Designing a minibinder against a Fusobacterium restriction-modification specificity protein

The surface covered by the binder ran along the target's C-terminal helix, where a stripe of leucine and isoleucine side chains lay among lysines and glutamates, and extended onto a neighbouring helix. The target was a type I restriction modification DNA specificity domain-containing protein from Fusobacterium, or possibly one domain of it. The binder had 64 residues in three helices, with a long loop between the second and third.

Target sequence: MNQISLLNKGSNQISEKMIYENYDNNGIPIFSSSTLNNGLMGKVSYECYKNFHKKGNKKELTWVTNGYAGKVFYRDTDFLYTEKCGRIVIRNEYIEKILPKFLCYILNQITYSYKTSESNNGKLDIIHMENVLVPIPINSNDEIDIDIQKKIIKEYEKLEFLKEKLTSILKEIEL

Starting binder: HRTLEDNFEELARRNPAFARFYRQWKASVENGDVFEPTPEMLSDEEIEEILRAAREFAREKKAQ

Folding the sequences together gives this model.
Amino acid sequence: MNQISLLNKGSNQISEKMIYENYDNNGIPIFSSSTLNNGLMGKVSYECYKNFHKKGNKKELTWVTNGYAGKVFYRDTDFLYTEKCGRIVIRNEYIEKILPKFLCYILNQITYSYKTSESNNGKLDIIHMENVLVPIPINSNDEIDIDIQKKIIKEYEKLEFLKEKLTSILKEIEL
Amino acid sequence: HRTLEDNFEELARRNPAFARFYRQWKASVENGDVFEPTPEMLSDEEIEEILRAAREFAREKKAQ
Repeated sequence: MNQISLLNKGSNQISEKMIYENYDNNGIPIFSSSTLNNGLMGKVSYECYKNFHKKGNKKELTWVTNGYAGKVFYRDTDFLYTEKCGRIVIRNEYIEKILPKFLCYILNQITYSYKTSESNNGKLDIIHMENVLVPIPINSNDEIDIDIQKKIIKEYEKLEFLKEKLTSILKEIEL
Repeated sequence: HRTLEDNFEELARRNPAFARFYRQWKASVENGDVFEPTPEMLSDEEIEEILRAAREFAREKKAQ
């Protein structure tokens, strides 16, 4: 992970009170340590967002550092994030070679074994995330294979679709 | 009361392809989606079989 990305932690200036005072349903999402609702803590106005030093950009990743440590999310908007949450930025040398969605799916398979404890009280801080070894596909020309990454993304997206569809079908007969 | 999990468990008893997928999925849910076992890459045919079995099961239960 250290070779392919830049890692940092979120702001310690974000509280529920701050979110309440700056609430905007159409605003910038704030992410924290929950795995529920993709870690969404709330949404704030652009005026609030622009004053923050630690900002995330769309197509970046975040990971949970505490609690269910190691869960990785793909972010499809600009965002803020708390110190319970880390940000993954693919380095410029790799931005055209490593797809963020591929990295997200692969990390969710392997980060569990890098936690400080096997229990739910385990942590995955920057030092531990830096040491995560990511299997990156290579083609016959010894180059990073983007087409294999795209194929893997499609297979995971099929499984997500299958989970959603099964839940929908079988929830209709819940009594 | 019959829950969504009760429906999954019963379908898993009836359908081996679904049972294999569900076991991996259930392990993921119990770990809070932190540990996602590599799904055995399901073929399109296996996905359609699982969906067919689920629809058939749902139709059967609605008729009771």

All structures and changes in binding described here came from computation, not experiment. Each variant was built on and compared with the best design so far, called the template. Mutations always refer to the binder.

Variant 1. H1M/F35R changed the N-terminal H1, which grazed target L175, and the loop residue F35, which packed against target Y112. Under H1M/F35R, predicted binding to the target was worse, and the template was retained. Neither new side chain found a steady partner. Trading an aromatic contact for a flexible, charged arginine may have been costly, although the two mutations were not separated.

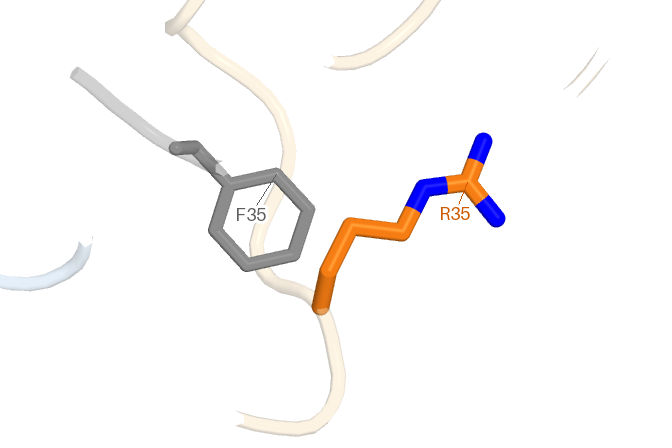
F35R is shown with the old binder laid onto the new pose and no target residue close enough to draw; in close-ups, old side chains are gray, new ones orange and target residues blue. Throughout, dashed lines are the polar contacts of just the one model drawn; some don't hold up in repeat predictions, and the text doesn't count them.

Variant 2. G32E/L42M altered two loop residues: G32 lay at the fringe of target Y68, and L42 packed against target L159. The pair made predicted binding weaker and was discarded. E32 only brushed target Y112, while M42 moved to target L162 and hydrogen bonded through the backbone with K158. Binder V34 and F35 also gained contacts, so the contacts offered no clear explanation for the loss.

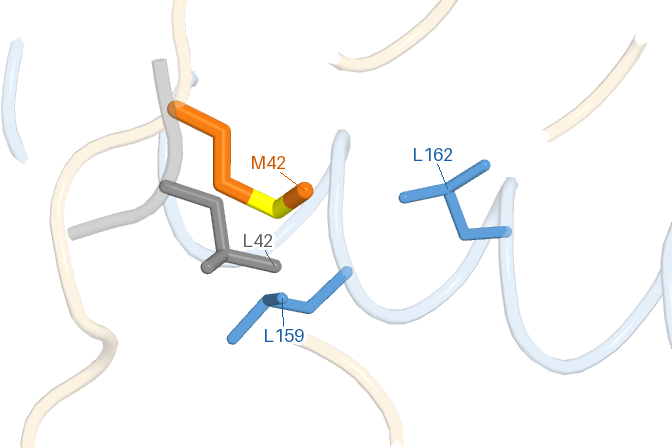
L42M is shown with target L159 and L162.

Variant 3. F8M/F57Y replaced F8 in the first helix, which rested on target L166 and L170, and F57 in the third, which rested on target L170 and I173. The predicted outcome for engagement of the target was essentially no change, so the template stood. Y57 kept both partners, presumably because it kept the aromatic ring. M8 made only glancing contacts, a loss perhaps offset by new ones from binder R2 and L4.

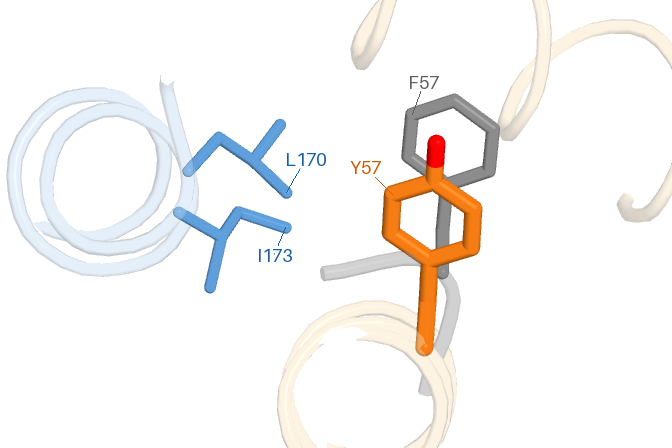
F57Y is shown with target L170 and I173.

Variant 4. N7L/W25Y changed N7 in the first helix, which hydrogen bonded to the backbone of target L170 and packed on L170 and I173, and W25 in the second, which lay against target K163 and L166. According to the prediction, the pair made the binder much worse at holding the target, and it was dropped. L7 kept only I173, and Y25 only K163. Leucine cannot form a side-chain hydrogen bond and tyrosine covers less area than tryptophan, so either could have contributed.

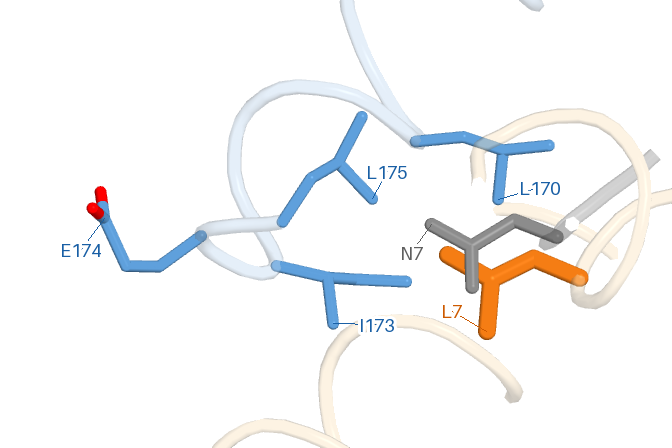
N7L is shown with target L170, I173, E174 and L175.

Variant 5. E36P replaced a loop glutamate that formed a salt bridge with target K71 and a backbone hydrogen bond with Q109. Under E36P, modelled binding was worse, and the template was unchanged. P36 lost both interactions and made a backbone hydrogen bond with target Y156 instead, while binder K62 stopped packing on target I173. In this version of the loop, proline apparently could not repay what the glutamate had supplied.

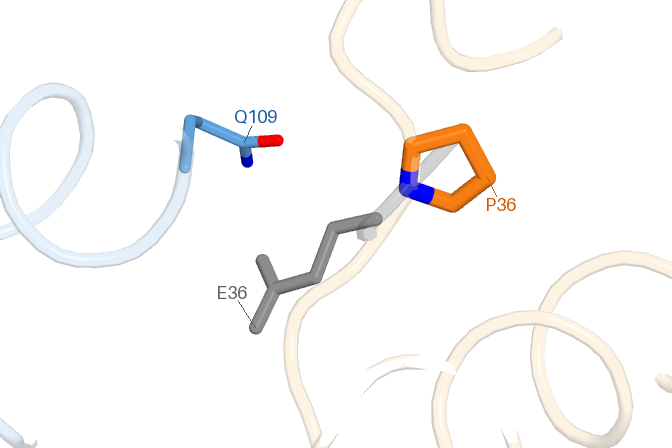
E36P is shown with target Q109, with the old binder laid onto the new pose.

Variant 6. F35P removed the loop phenylalanine that packed against target Y112. F35P made predicted binding stronger, and this variant became the template. P35 packed on target Q109, and the distant binder residues H1 and R2 gained hydrogen bonds to the backbone of the target's C-terminal end. Proline restricts backbone rotation, so it may have held the loop in a shape that seated the whole binder better. An aromatic ring was evidently dispensable here.

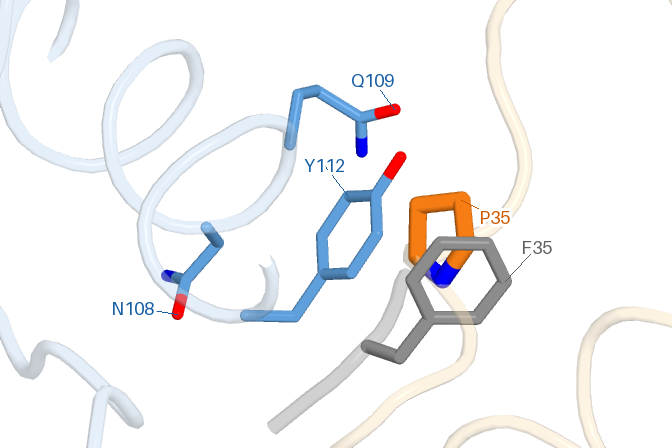
F35P is shown with target N108, Q109 and Y112.

Variant 7. R2A/L42I changed R2, which hydrogen bonded to the backbone of target I173 and L175 and packed on L175, and L42, now only loosely touching target L159 and L162. The computed outcome for engagement was a loss, and neither mutation was kept. A2 merely grazed target E174, and binder H1 and N7 lost their hydrogen bonds. I42 gained contacts with target E155 and K158, but these probably could not compensate for the loosened N-terminus.

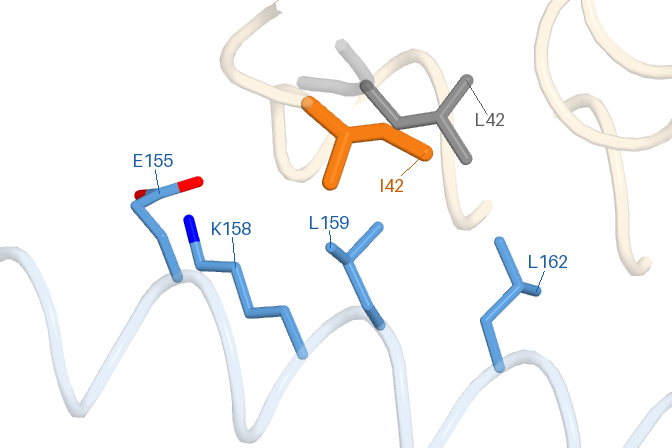
L42I is shown with target E155, K158, L159 and L162, with the old binder laid onto the new pose.

Variant 8. L42F enlarged the same loop leucine at the edge of target L159 and L162. According to the prediction, L42F made the binder much worse at holding the target, so the template stayed. F42 packed on L159, and the binder's second helix gained contacts, but H1 and R2 lost their hydrogen bonds to the target. The rigid ring may have altered how the binder sat, improving local packing at the expense of the far end.

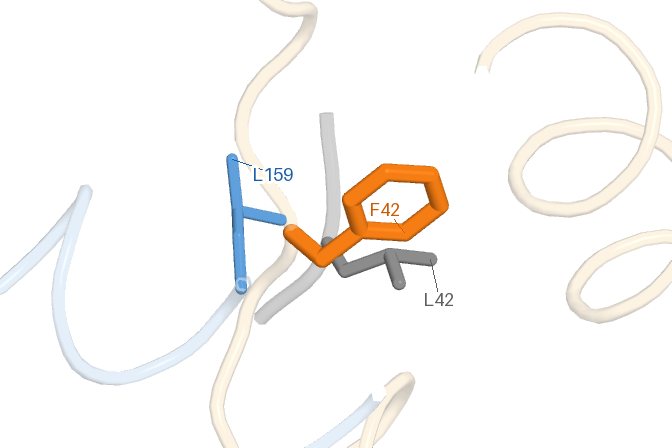
L42F is shown with target L159, with the old binder laid onto the new pose.

Variant 9. E36F/P39F placed aromatic rings in the loop, where E36 had packed on target N108 and made a backbone hydrogen bond with Q109, and P39 had nestled against target E155, Y156 and L159. Under E36F/P39F, predicted binding was far worse, and the pair was rejected. F36 scarcely reached Q109, F39 kept only Y156, and the binder shifted, losing N-terminal contacts. One or both rings were probably too bulky for this closely fitted stretch.

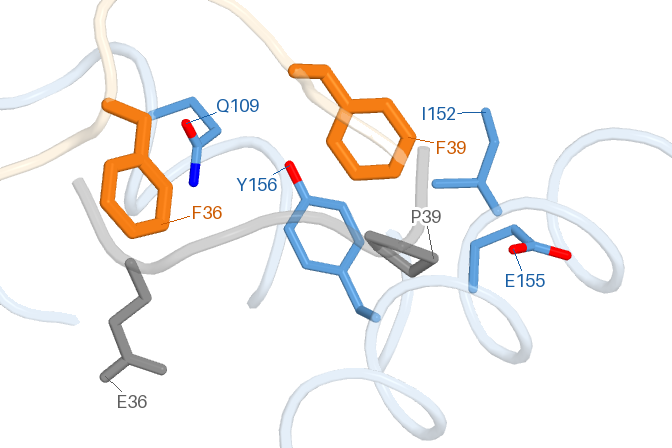
P39F and E36F are shown with target Q109, I152, E155 and Y156, with the old binder laid onto the new pose.

Variant 10. F57K put a lysine in place of the third-helix ring that covered target L170 and I173. F57K made predicted binding much weaker and was not kept. The model gave no reliable placement for the binder, so new contacts could not be assigned. Burying a charge against nonpolar side chains is costly, which probably explained why lysine fared badly where tyrosine had been tolerated.

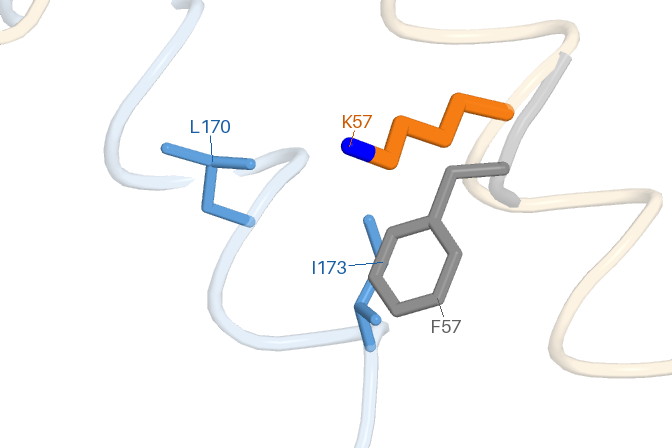
F57K is shown with target L170 and I173.

Variant 11. T38Y/F57I changed the loop residue T38, in light contact with target Q109, Y156 and L159, along with F57 on target L170 and I173. The predicted outcome for engagement was a loss, leaving the template in place. Y38 packed widely against target I106, Q109, I152 and Y156, but I57 reached only L170, and binder H1 and R2 lost their hydrogen bonds. A weaker grip near the target's C-terminus may have outweighed the tyrosine's added contacts.

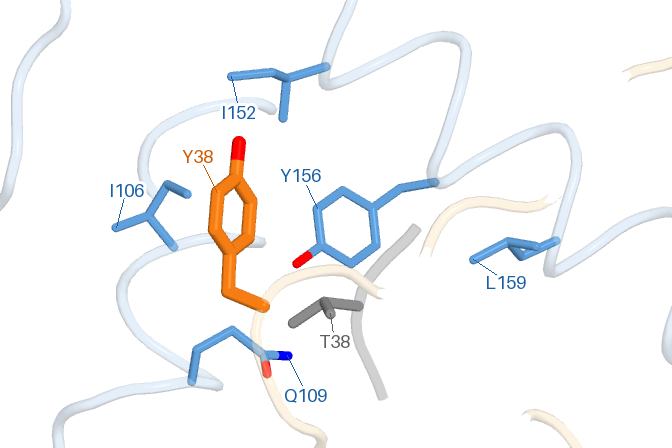
T38Y is shown with target I106, Q109, I152, Y156 and L159.

Variant 12. G32P/E36P changed two loop residues that made backbone hydrogen bonds, G32 with target N120 and E36 with target Q109; E36 also packed on N108. According to the prediction, the pair made the binder better at holding the target, and it joined F35P in the template. P32 packed on target Y68 and N121 and made a backbone hydrogen bond with K115. P36 kept the Q109 bond and packed on N108 and Q109.

A stiffer loop may have presented these contacts more readily. E36P had lowered predicted binding in variant 5, but here it had different neighbours and no K71 salt bridge to lose. Neither proline could be credited separately.

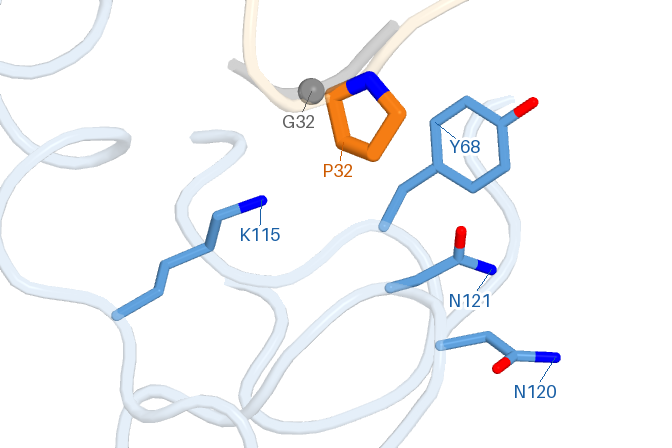
G32P is shown with target Y68, K115, N120 and N121.

Variant 13. H1T replaced the first residue, which again only skimmed target L175. Under H1T, predicted binding was about the same, and histidine was retained. T1 touched L175 just as lightly, suggesting that this side chain contributed little in the current template.

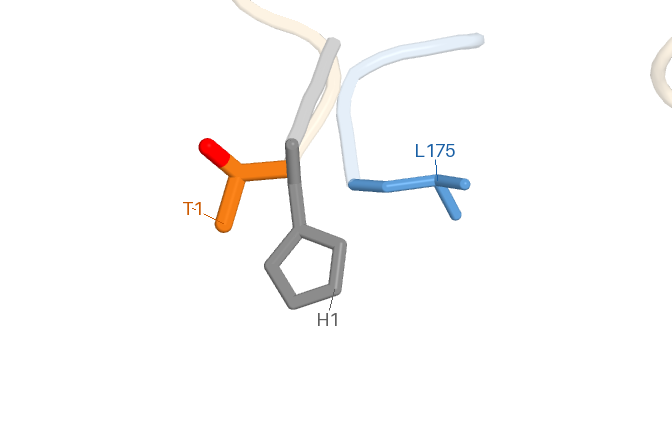
H1T is shown with target L175.

Variant 14. R55Y replaced a third-helix arginine at the margin of target K165 and I169. R55Y made predicted binding no different and was not adopted. Y55 hydrogen bonded to K165 and packed on I169. These contacts looked favorable, but may have been too exposed to solvent to add much.

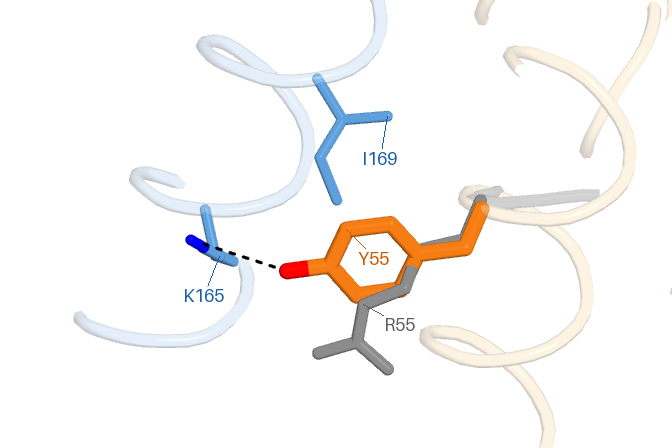
R55Y is shown with target K165 and I169.

Variant 15. R2H/F8N changed R2, which gripped target I173 and L175, and F8, which packed on target L166, T167 and L170. The modelled outcome for engagement was a loss, and the template held. H2 lost the hydrogen bonds, N8 only brushed L170, and binder L11 left target L166. Either mutation could have been responsible: histidine lacks arginine's reach, and asparagine, unlike the methionine tolerated earlier, is small and polar for a hydrophobic patch.

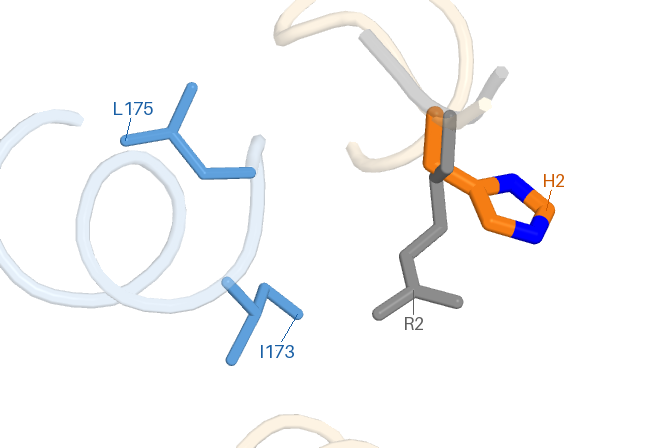
R2H is shown with target I173 and L175.

Variant 16. D44S removed a third-helix aspartate that formed a salt bridge with target K158 but also lay near the like-charged E155. According to the prediction, D44S made the binder no better or worse at holding the target, so the aspartate stayed. S44 made only slight contact with K158. Losing an attraction and a repulsion together may have left the balance unchanged.

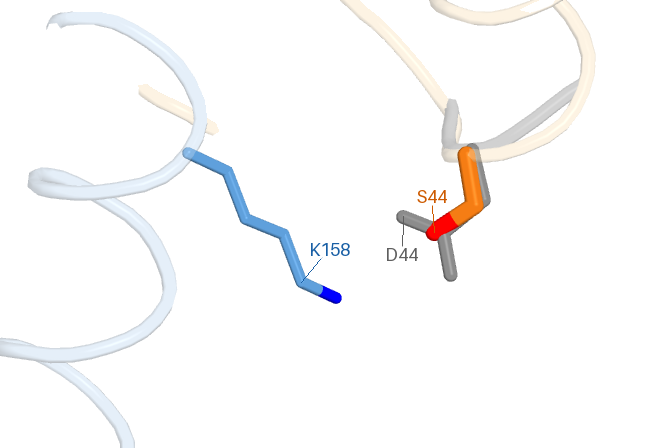
D44S is shown with target K158.

Variant 17. W25Y/P37H changed W25, which lay against target K163, and the loop residue P37, which lightly touched target Q109, Y156 and L159. Under W25Y/P37H, predicted binding was far worse, and the pair was discarded. Y25 kept K163, but H37 found no stable partner, and binder R2 lost its hold on the target. P37 may have shaped the loop, although W25Y had also featured in the large loss of variant 4 and remained equally suspect.

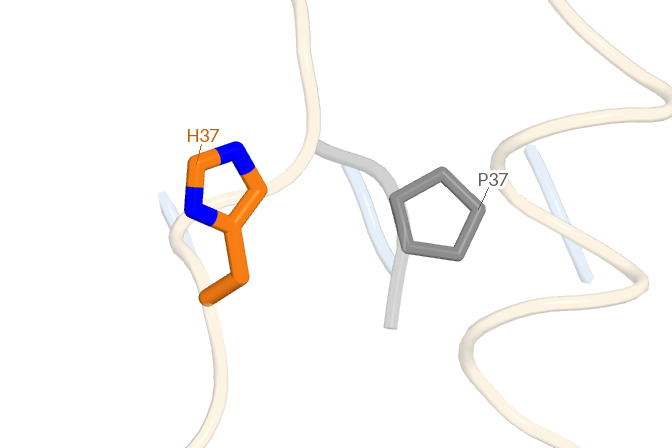
P37H is shown with the old binder laid onto the new pose and no target residue close enough to draw.

The best design was variant 12, which carried G32P/F35P/E36P. Its interface was modelled with confidence, and its predicted binding was far better than that of the starting binder.

Final binder: HRTLEDNFEELARRNPAFARFYRQWKASVENPDVPPPTPEMLSDEEIEEILRAAREFAREKKAQ

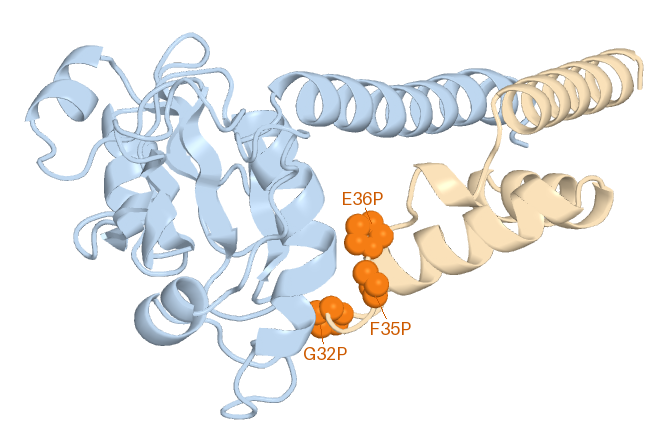
The final complex is shown with the target pale blue, the binder pale orange and the side chains that differ from the start as orange spheres.

Overall, the predictions favored nonpolar cover for the target's stripe of L159, L162, L166, I169, L170 and I173, supplied by binder residues including L4, F8, F18, F21, I47, I50, L51 and F57. Position 57 suited an aromatic ring, and position 8 appeared to need a sizeable hydrophobic side chain. Hydrogen bonds from binder R2 and N7 to the target's C-terminal backbone were repeatedly lost in poorer variants. In the loop, the predictions favored proline at 35, then at 32 and 36 together, facing target Y68, N108, Q109, Y112 and N121. Positions 1, 44 and 55 each tolerated a mutation without benefit.

The predictions argued most directly against lysine at 57 and phenylalanine at 42. Paired mutations also cautioned against replacing R2, N7, W25, L42, P37 or P39. Extra local contacts were not enough when they came with a looser hold on the target's C-terminal end.